The target was an HTH asnC-type domain-containing protein: MDTIDRRLLALLRHDARAAVADLAIALGVSRGTVTNRMAKLQRDGVIAGYTVRLGAEADPDGIRAWTAIAVEGHQQRVVQALLGEAGIAALHDTNGRWDLLAELRVGSLAELSKVLERVRAIPGVSASETSVHLHSYRT

The starting antibody Fv, numbered sequentially along each chain: VH: EVTLKESGPALVKPTQTLTLTCTFSGFSGSGEGIRAGWIRQPPGKALEWLANIIKDDVKHYNPSLKNRLTISKDTSKNQVVLTMTNMDPVDTATYYCARKDNGDIWVWGQGTMVTVSS VL: DIQMTQSPSSLSASVGDRVTITCLASEDVYGDVAWYQQKPGKAPKLLIYAADNLQSGVPSRFSGSGSGTDYTLTISSLQPEDFATYYCQQELGGKFTFGGGTKVEIK

Predicted complex (target, then binder):
């Protein structure tokens, strides 16, 4: 991946709907070059896809939180139980004080409370700490 | 690669307090993430768990020895310390420290022999 | 407190024999069981963690199995270097309980 590809990706990350003509001007290349480079990046899996970001009011899972989890015992069993939890949108290993960090996305505080109860009930979870996102400044 | 070293006296008189230190090297990250414990083995006998200190400074003790044991950690020195009060000749044993590696594995030290006699 | 009852306490077997050692937990330990080998004068060596995971560098003749309260260490074809004492250990909730050990003697 060369300098033109990296610059093209940066422009598309800011505006995926930018016109090919505008991209060509910004990159200092022909429209054909832009089109060929985009096609190659998609074919090679460098561009995995496109999506939309929803505004907070339109998102049915508008309650977001992070839950840090400490595990004593077999961590992979706890990971598998967490991966089965629909309210968990992402799960990561972490080093230091906590073993796992879960991103929760749920539709209500009542749903959040039930998810947290199930997390705490997983055998081997020795502690957890949840930080509910009150406001997001950049996402 | 994490390594462990037990240190403390080889000989203790009855009624004295034993203090053992386990020092970790090769550990990256904060000392707040240390999980560690102590296990002993009297000569010719089975392994006996003494105490663990785990995440969030939670401490667990063997119930039969709970009143005699204190475990603590010094995160700045990568050390875990065991104190055992009122030593008796039956406490003669090899004392091992162990630390949990990343994932599910506990790594053991080589052990230190502690003899309790007059 | 979770008790680990290990059996047998000792056994004698010939090279090539299949050897089975069992541990019974007093309550469900959810597969949080490790198996250790200990030779005289040495620290215990991990063989199996999380019930059935073979530690790196351990010969494939060693295997672990079990769930709930019942756990088993198997040596499929006993070798002369397997003369040792074997311990099971549970670690659920950051607490340890060891079995009483099994001394394996080669005939």
């Amino acid at each position: 991946m060369d300098t033109i590809d990296r610059r093209l990706l940066a422009l598309l990350r800011h505006d995926a709907r930018a016109a090919v003509a505008d991209l060509a001007i910004a990159l200092g290349v022909s429209r054909g070059t832009v089109t060929n480079r985009m096609a190659k990046l998609q074919r090679d899996g460098v561009i995995a896809g496109y999506t939309v970001r929803l505004g907070a009011e339109a998102d049915p899972d508008g309650i977001r939180a992070w839950t840090a989890i400490a595990v004593e015992g077999h961590q992979q069993r706890v990971v598998q139980a967490l991966l089965g939890e629909a309210g968990i949108a992402a799960l990561h290993d972490t080093n230091g004080r906590w073993d796992l960090l879960a991103e929760l996305r749920v539709g209500s505080l009542a749903e959040l409370s039930k998810v947290l109860e199930r997390v705490r009930a997983i055998p081997g979870v020795s502690a957890s700490e949840t930080s509910v996102h009150l406001h997001s400044y950049r996402t | 690669e994490v390594t462990l070293k037990e240190s403390g006296p080889a000989l203790v008189k009855p009624t004295q307090t034993l203090t053992l230190t386990c020092t970790f090297s090769g550990f990256s990250g904060s000392g707040e993430g240390i999980r560690a414990g102590w296990i002993r083995q009297p000569p010719g006998k089975a392994l006996e768990w003494l105490a663990n200190i785990i995440k969030d400074d939670v401490k667990h003790y063997n119930p039969s020895l709970k009143n005699r044991l204190t475990i603590s950690k010094d995160t700045s020195k990568n050390q875990v310390v065991l104190t055992m009060t009122n030593m008796d000749p039956v406490d003669t044993a090899t004392y091992y420290c162990a630390r949990k590696d990343n994932g599910d594995i506990w790594v053991w030290g080589q052990g230190t022999m502690v003899t309790v006699s007059s | 407190d979770i008790q680990m009852t290990q059996s047998p306490s000792s056994l004698s077997a010939s090279v090539g024999d299949r050897v089975t050692i069992t541990c019974l937990a007093s309550e469900d330990v959810y597969g949080d069981v490790a198996w250790y080998q200990q030779k005289p004068g040495k620290a215990p060596k991990l063989l199996i963690y999380a019930a059935d995971n073979l530690q790196s560098g351990v010969p494939s003749r060693f295997s672990g199995s079990g769930s709930g309260t019942d756990y088993t260490l198997t040596i499929s074809s006993l070798q002369p270097e397997d003369f040792a004492t074997y311990y099971c250990q549970q670690e659920l909730g950051g607490k340890f309980t060891f079995g009483g050990g099994t001394k394996v003697e080669i005939k």

All structures and binding effects described here were computed, not measured.

## Variant 1: heavy K55->S

Heavy K55, in CDR-H2, formed a salt bridge with target D99, lay against target R97 and hydrogen-bonded to the backbone of target G96. The edit K55->S was predicted to destabilize the complex. No reliable pose emerged, but a short, neutral serine probably could not replace lysine's reach and charge.

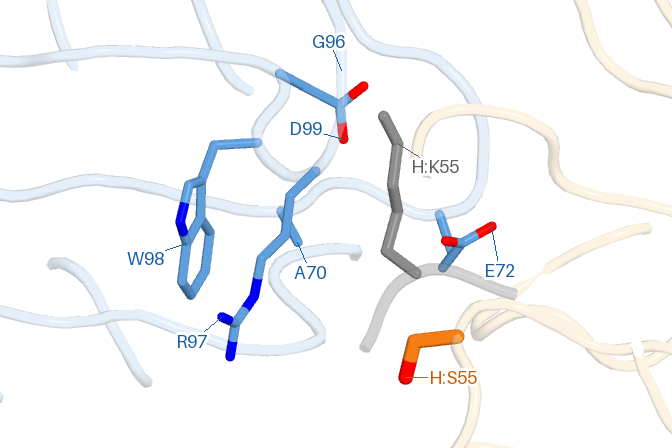
Heavy K55->S is overlaid on the incumbent's pose, with the old side chain gray, the new one orange, and target residues including G96, R97 and D99 blue. Here and below, any dashes link polar atoms that lie close in one sampled model; some don't hold up in repeat predictions, and the text doesn't count them.

## Variant 2: light D32->L and G94->Y

Light D32, in CDR-L1, paired with target R77, touched target G73 and H74, and hydrogen-bonded to the H74 backbone. Light G94, in CDR-L3, only grazed target E72. The calculation disfavored D32->L together with G94->Y and left the binding geometry uncertain. Losing the salt bridge was a plausible cause, although the added tyrosine could also have contributed.

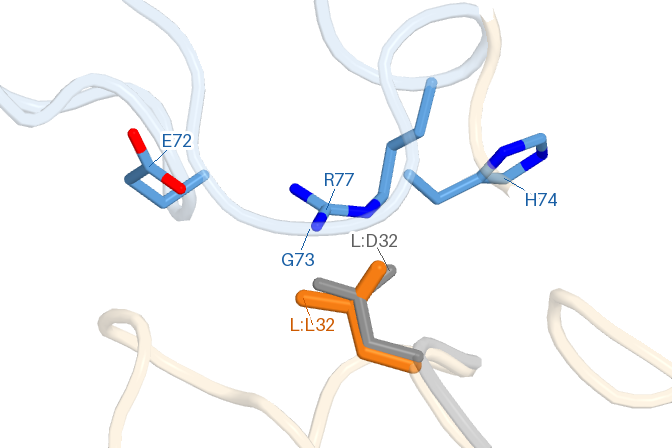
Light D32->L is overlaid on the incumbent's pose near target G73, H74 and R77.

## Variant 3: heavy D104->W

In CDR-H3, heavy D104 rested against target H74 and hydrogen-bonded to the backbone of target Q75. D104->W was disfavored by the calculation. Its contacts could not be assigned, but tryptophan is bulky and cannot accept hydrogen bonds as a carboxylate does, which likely mattered here.

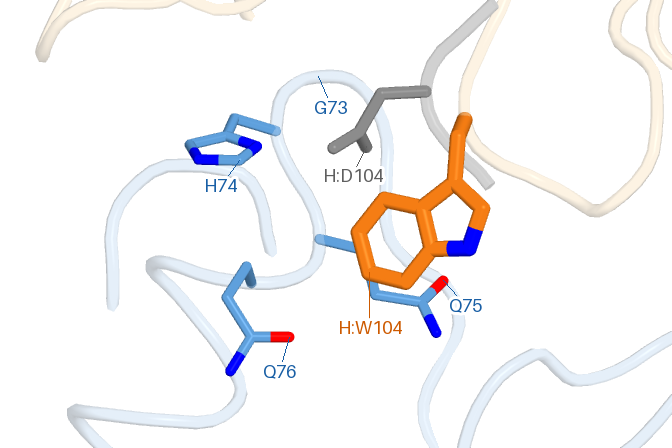
Heavy D104->W is placed on the incumbent's pose beside target H74 and Q75.

## Variant 4: heavy R35->T and D104->Y

Heavy R35, in CDR-H1, formed salt bridges with target E72 and D99 and hydrogen-bonded to the backbone of target V71. R35->T came with heavy D104->Y, at the position facing target H74 and Q75. The pair was predicted to destabilize the complex and gave no dependable pose. Each edit removed a charged hydrogen-bonding group, so either could have been responsible.

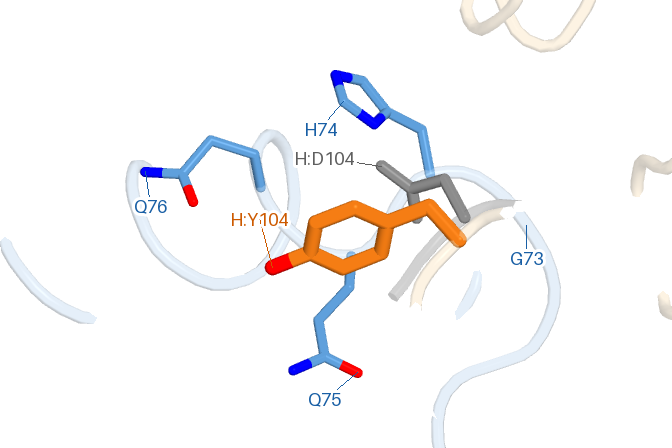
Heavy D104->Y is superimposed on the incumbent's pose near target H74 and Q75.

## Variant 5: heavy K100->V

Heavy K100, in CDR-H3, donated a hydrogen bond to the backbone of target G73. The calculation disfavored K100->V, leaving the starting design as the incumbent. The variant's placement was uncertain, but valine's side chain has no donor and presumably gave up that bond.

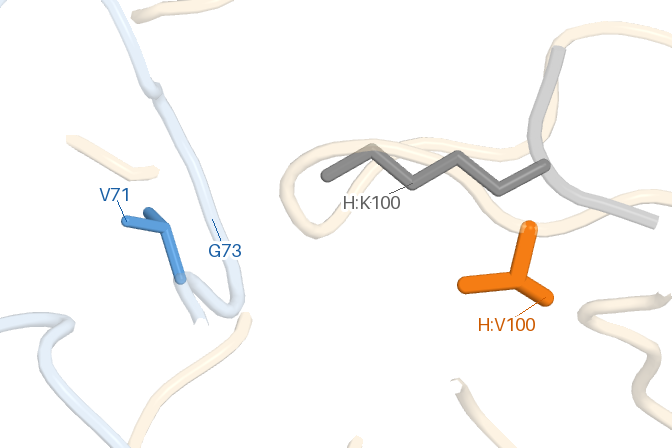
Heavy K100->V is overlaid on the incumbent's pose with target V71 and G73.

## Variant 6: heavy R35->K

The edit R35->K kept a positive charge at the heavy position contacting target V71, E72 and D99. It was predicted to stabilize the complex, and this variant became the incumbent.

Lysine retained the bond to the target V71 backbone and the salt bridge with D99, but let go of E72. Elsewhere, light G93 gained a backbone-to-backbone hydrogen bond with target E72, while heavy D104 added packing against target Q75 and a bond to the target Q76 backbone. The slimmer side chain may have let neighboring loops settle closer.

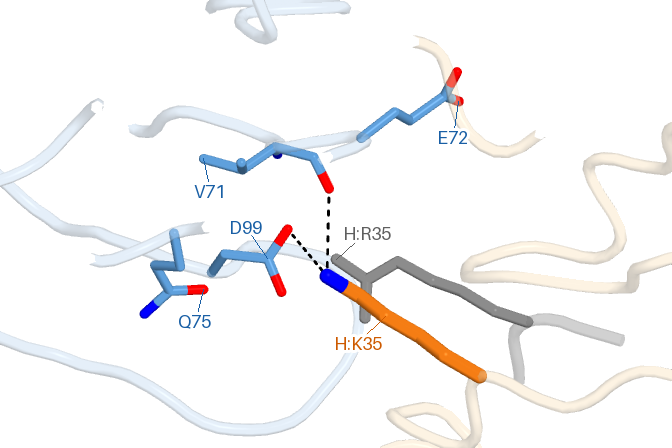
Heavy R35->K is shown with target V71, E72 and D99.

## Variant 7: heavy K35->N

The newly installed heavy K35 held target D99 and the backbone of target V71. K35->N was strongly disfavored by the calculation, and no trustworthy pose resulted. Asparagine can donate hydrogen bonds, but it is short and neutral, suggesting that this position needed length and charge as well as polarity.

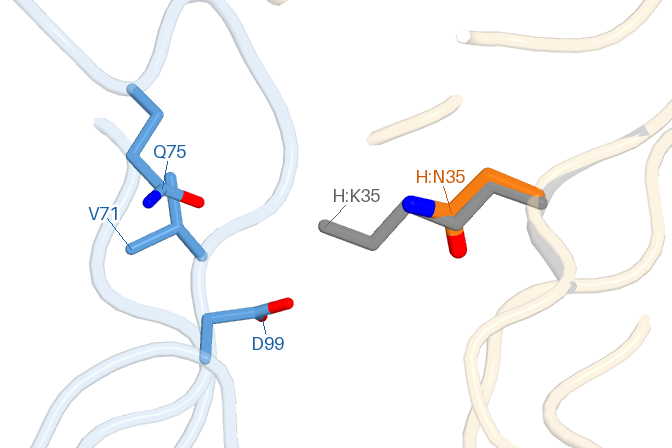
Heavy K35->N is placed on the incumbent's pose near target V71 and D99.

## Variant 8: heavy D104->H and light Y30->E

Heavy D104 now hydrogen-bonded to target H74 and the backbone of target Q75 and Q76. Light Y30, in CDR-L1, lay against target R77 and P123, its backbone bonding to R77. Together, D104->H and Y30->E were predicted to destabilize the complex severely. The new contacts were unresolved; disruption of the aspartate's bonds, loss of the tyrosine's packing, or both could explain the result.

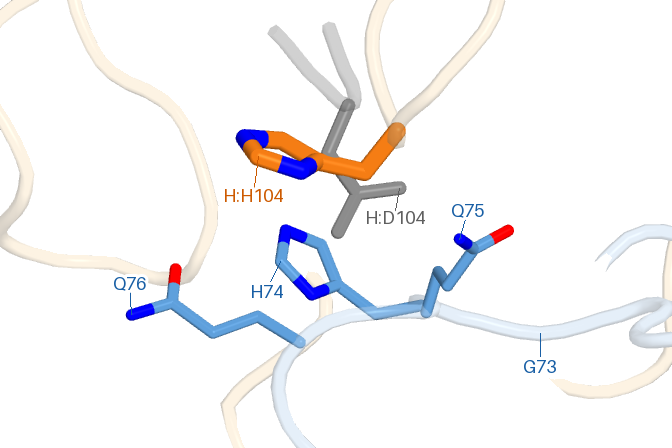
Heavy D104->H is shown beside target H74, Q75 and Q76.

## Variant 9: light Y30->D and G93->K

Light Y30 covered target R77 and P123, while light G93, in CDR-L3, shared a backbone hydrogen bond with target E72. The calculation strongly disfavored Y30->D combined with G93->K and found no convincing pose. Both new charges looked complementary to nearby target residues, but that may not have made up for losing a ring or glycine's compactness and flexibility.

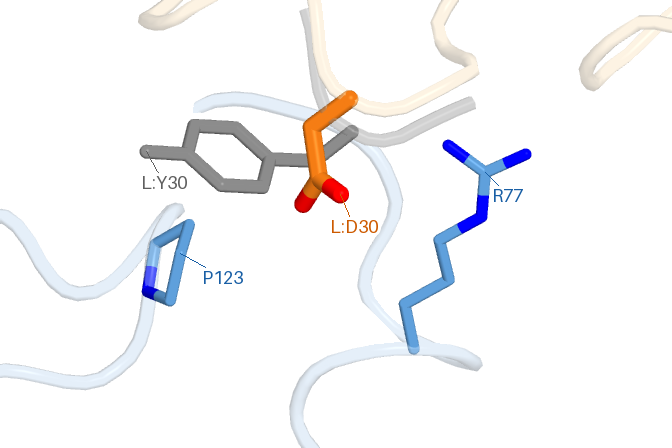
Light Y30->D is shown with target R77 and P123.

## Variant 10: heavy G33->S and light D32->F

Heavy G33, in CDR-H1, made only glancing contact with target G96, whereas light D32 engaged target R77 and the target H74 backbone. A large destabilization was predicted for G33->S with D32->F. The geometry remained unclear. As in variant 2, a hydrophobic replacement probably forfeited the aspartate's polar bonds, but again a second edit prevented assigning the cause.

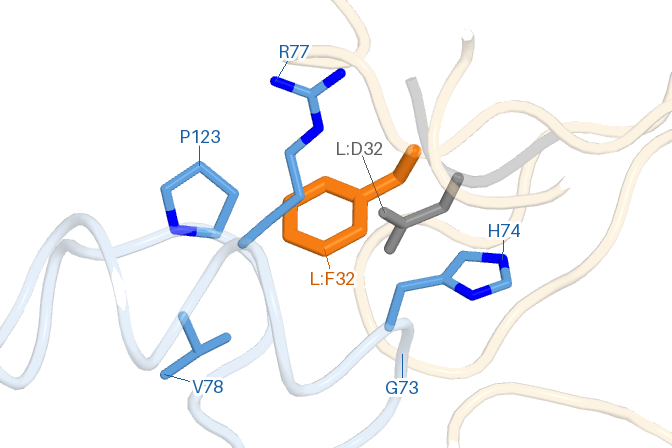
Light D32->F is shown near target G73, H74 and R77.

## Variant 11: heavy V58->R

Heavy V58, in CDR-H2, scarcely reached target E72. V58->R was favored by the calculation and joined heavy K35 in the incumbent.

Arginine formed a salt bridge with target E72, likely because it brought both length and positive charge to an acid that heavy position 35 no longer engaged. Heavy K55 also gained a hydrogen bond to the backbone of target T94, and heavy D104 packed against target Q76.

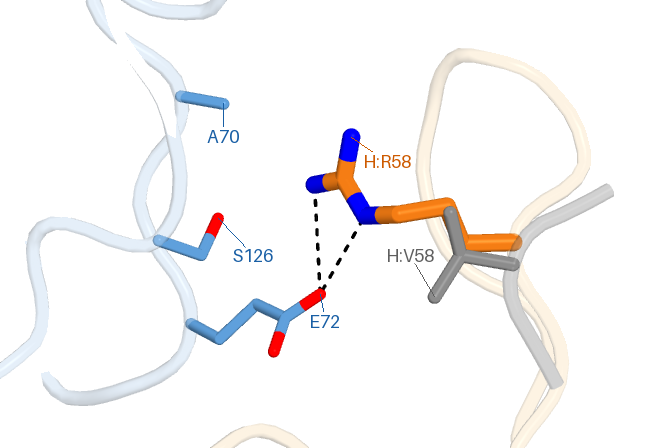
Heavy V58->R is shown with target A70, E72 and S126.

## Variant 12: heavy K100->H

Heavy K100 still bonded to the backbone of target G73. K100->H was predicted to destabilize the complex greatly. Histidine made no consistent contact with the target, and heavy D104 lost its packing against target Q75. Taken with the valine result, this suggested that lysine's long, flexible donor was needed to reach the backbone.

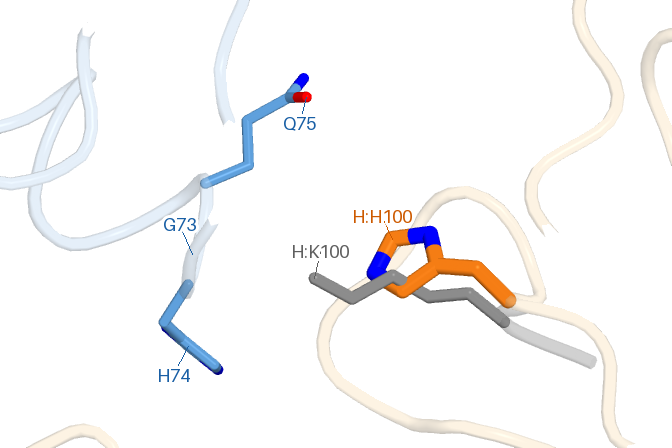
Heavy K100->H is shown near target G73, H74 and Q75.

## Variant 13: light Y30->L and A50->Q

Light Y30 leaned on target R77 and P123, and light A50, in CDR-L2, touched target H74. The combination of Y30->L and A50->Q was heavily disfavored by the calculation and could not be positioned reliably. Leucine may have packed less well than a flat ring, or glutamine may have crowded target H74.

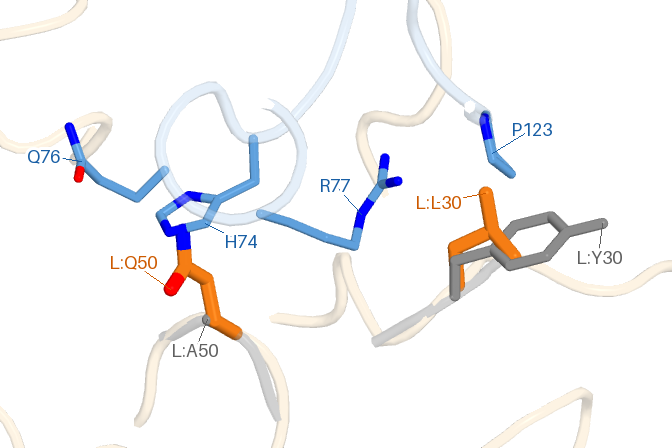
Light Y30->L and A50->Q are overlaid on the incumbent's pose with target H74, R77 and P123.

## Variant 14: heavy I54->Y and light Y30->H

Heavy I54, in CDR-H2, only brushed target E72 in the incumbent, while light Y30 still met target R77 and P123. I54->Y with Y30->H was predicted to stabilize the complex, and both edits were kept.

The new tyrosine packed against target E72, and histidine preserved the contacts of light Y30. Fuller packing may have outweighed the apparent costs: heavy D56 now sat near the like-charged target E72, and heavy D104 stopped packing against target Q76. Neither edit was tested alone, so neither could take the credit.

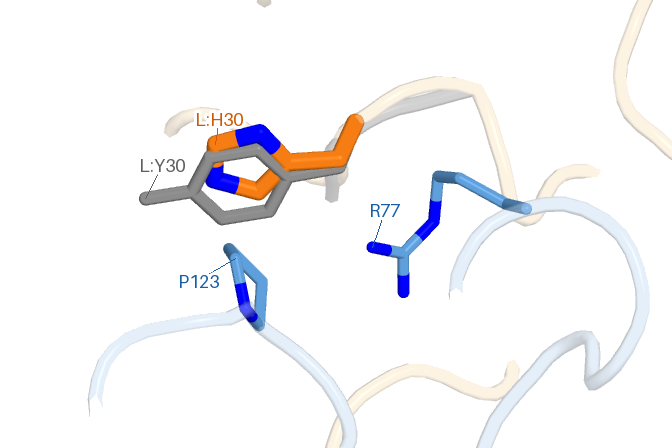
Light Y30->H is shown beside target R77 and P123.

## What the predictions favored

Variant 14 was the best overall and was strongly favored over the start. It carried heavy R35->K, I54->Y and V58->R, plus light Y30->H: VH: EVTLKESGPALVKPTQTLTLTCTFSGFSGSGEGIKAGWIRQPPGKALEWLANIYKDDRKHYNPSLKNRLTISKDTSKNQVVLTMTNMDPVDTATYYCARKDNGDIWVWGQGTMVTVSS VL: DIQMTQSPSSLSASVGDRVTITCLASEDVHGDVAWYQQKPGKAPKLLIYAADNLQSGVPSRFSGSGSGTDYTLTISSLQPEDFATYYCQQELGGKFTFGGGTKVEIK

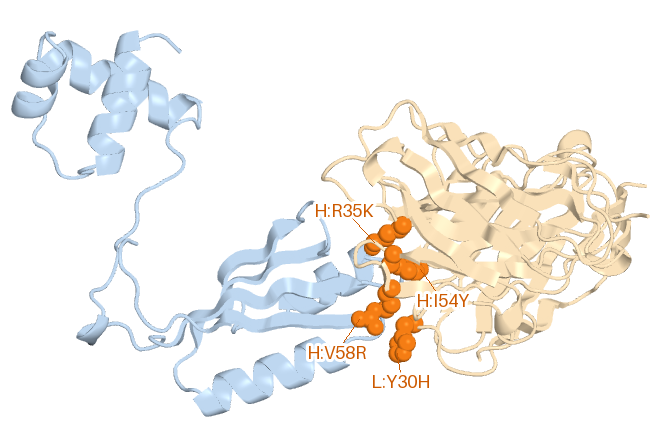
The whole final complex is shown with the target pale blue, the binder pale orange and side chains that differ from the start as orange spheres.

The predictions favored a largely polar grip on the target's V71 to R77 stretch and its neighboring D99. Long, positive side chains suited the acids: lysines at heavy 35 and 55 for target D99, and arginine at heavy 58 for target E72. Target backbone groups were met by heavy K35 at V71, heavy K100 at G73, light D32 at H74, and heavy D104 at Q75 and Q76. Light D32 also balanced target R77. Rings supplied packing in the best design, at light 30 against target R77 and P123 and at heavy 54 against target E72.

The calculations argued against shorter, largely neutral replacements for those lysines and against aromatic bulk at heavy 104. More tentatively, since the evidence came from paired edits, they favored keeping the acid at light 32, a ring at light 30, and small residues at light 50 and 93.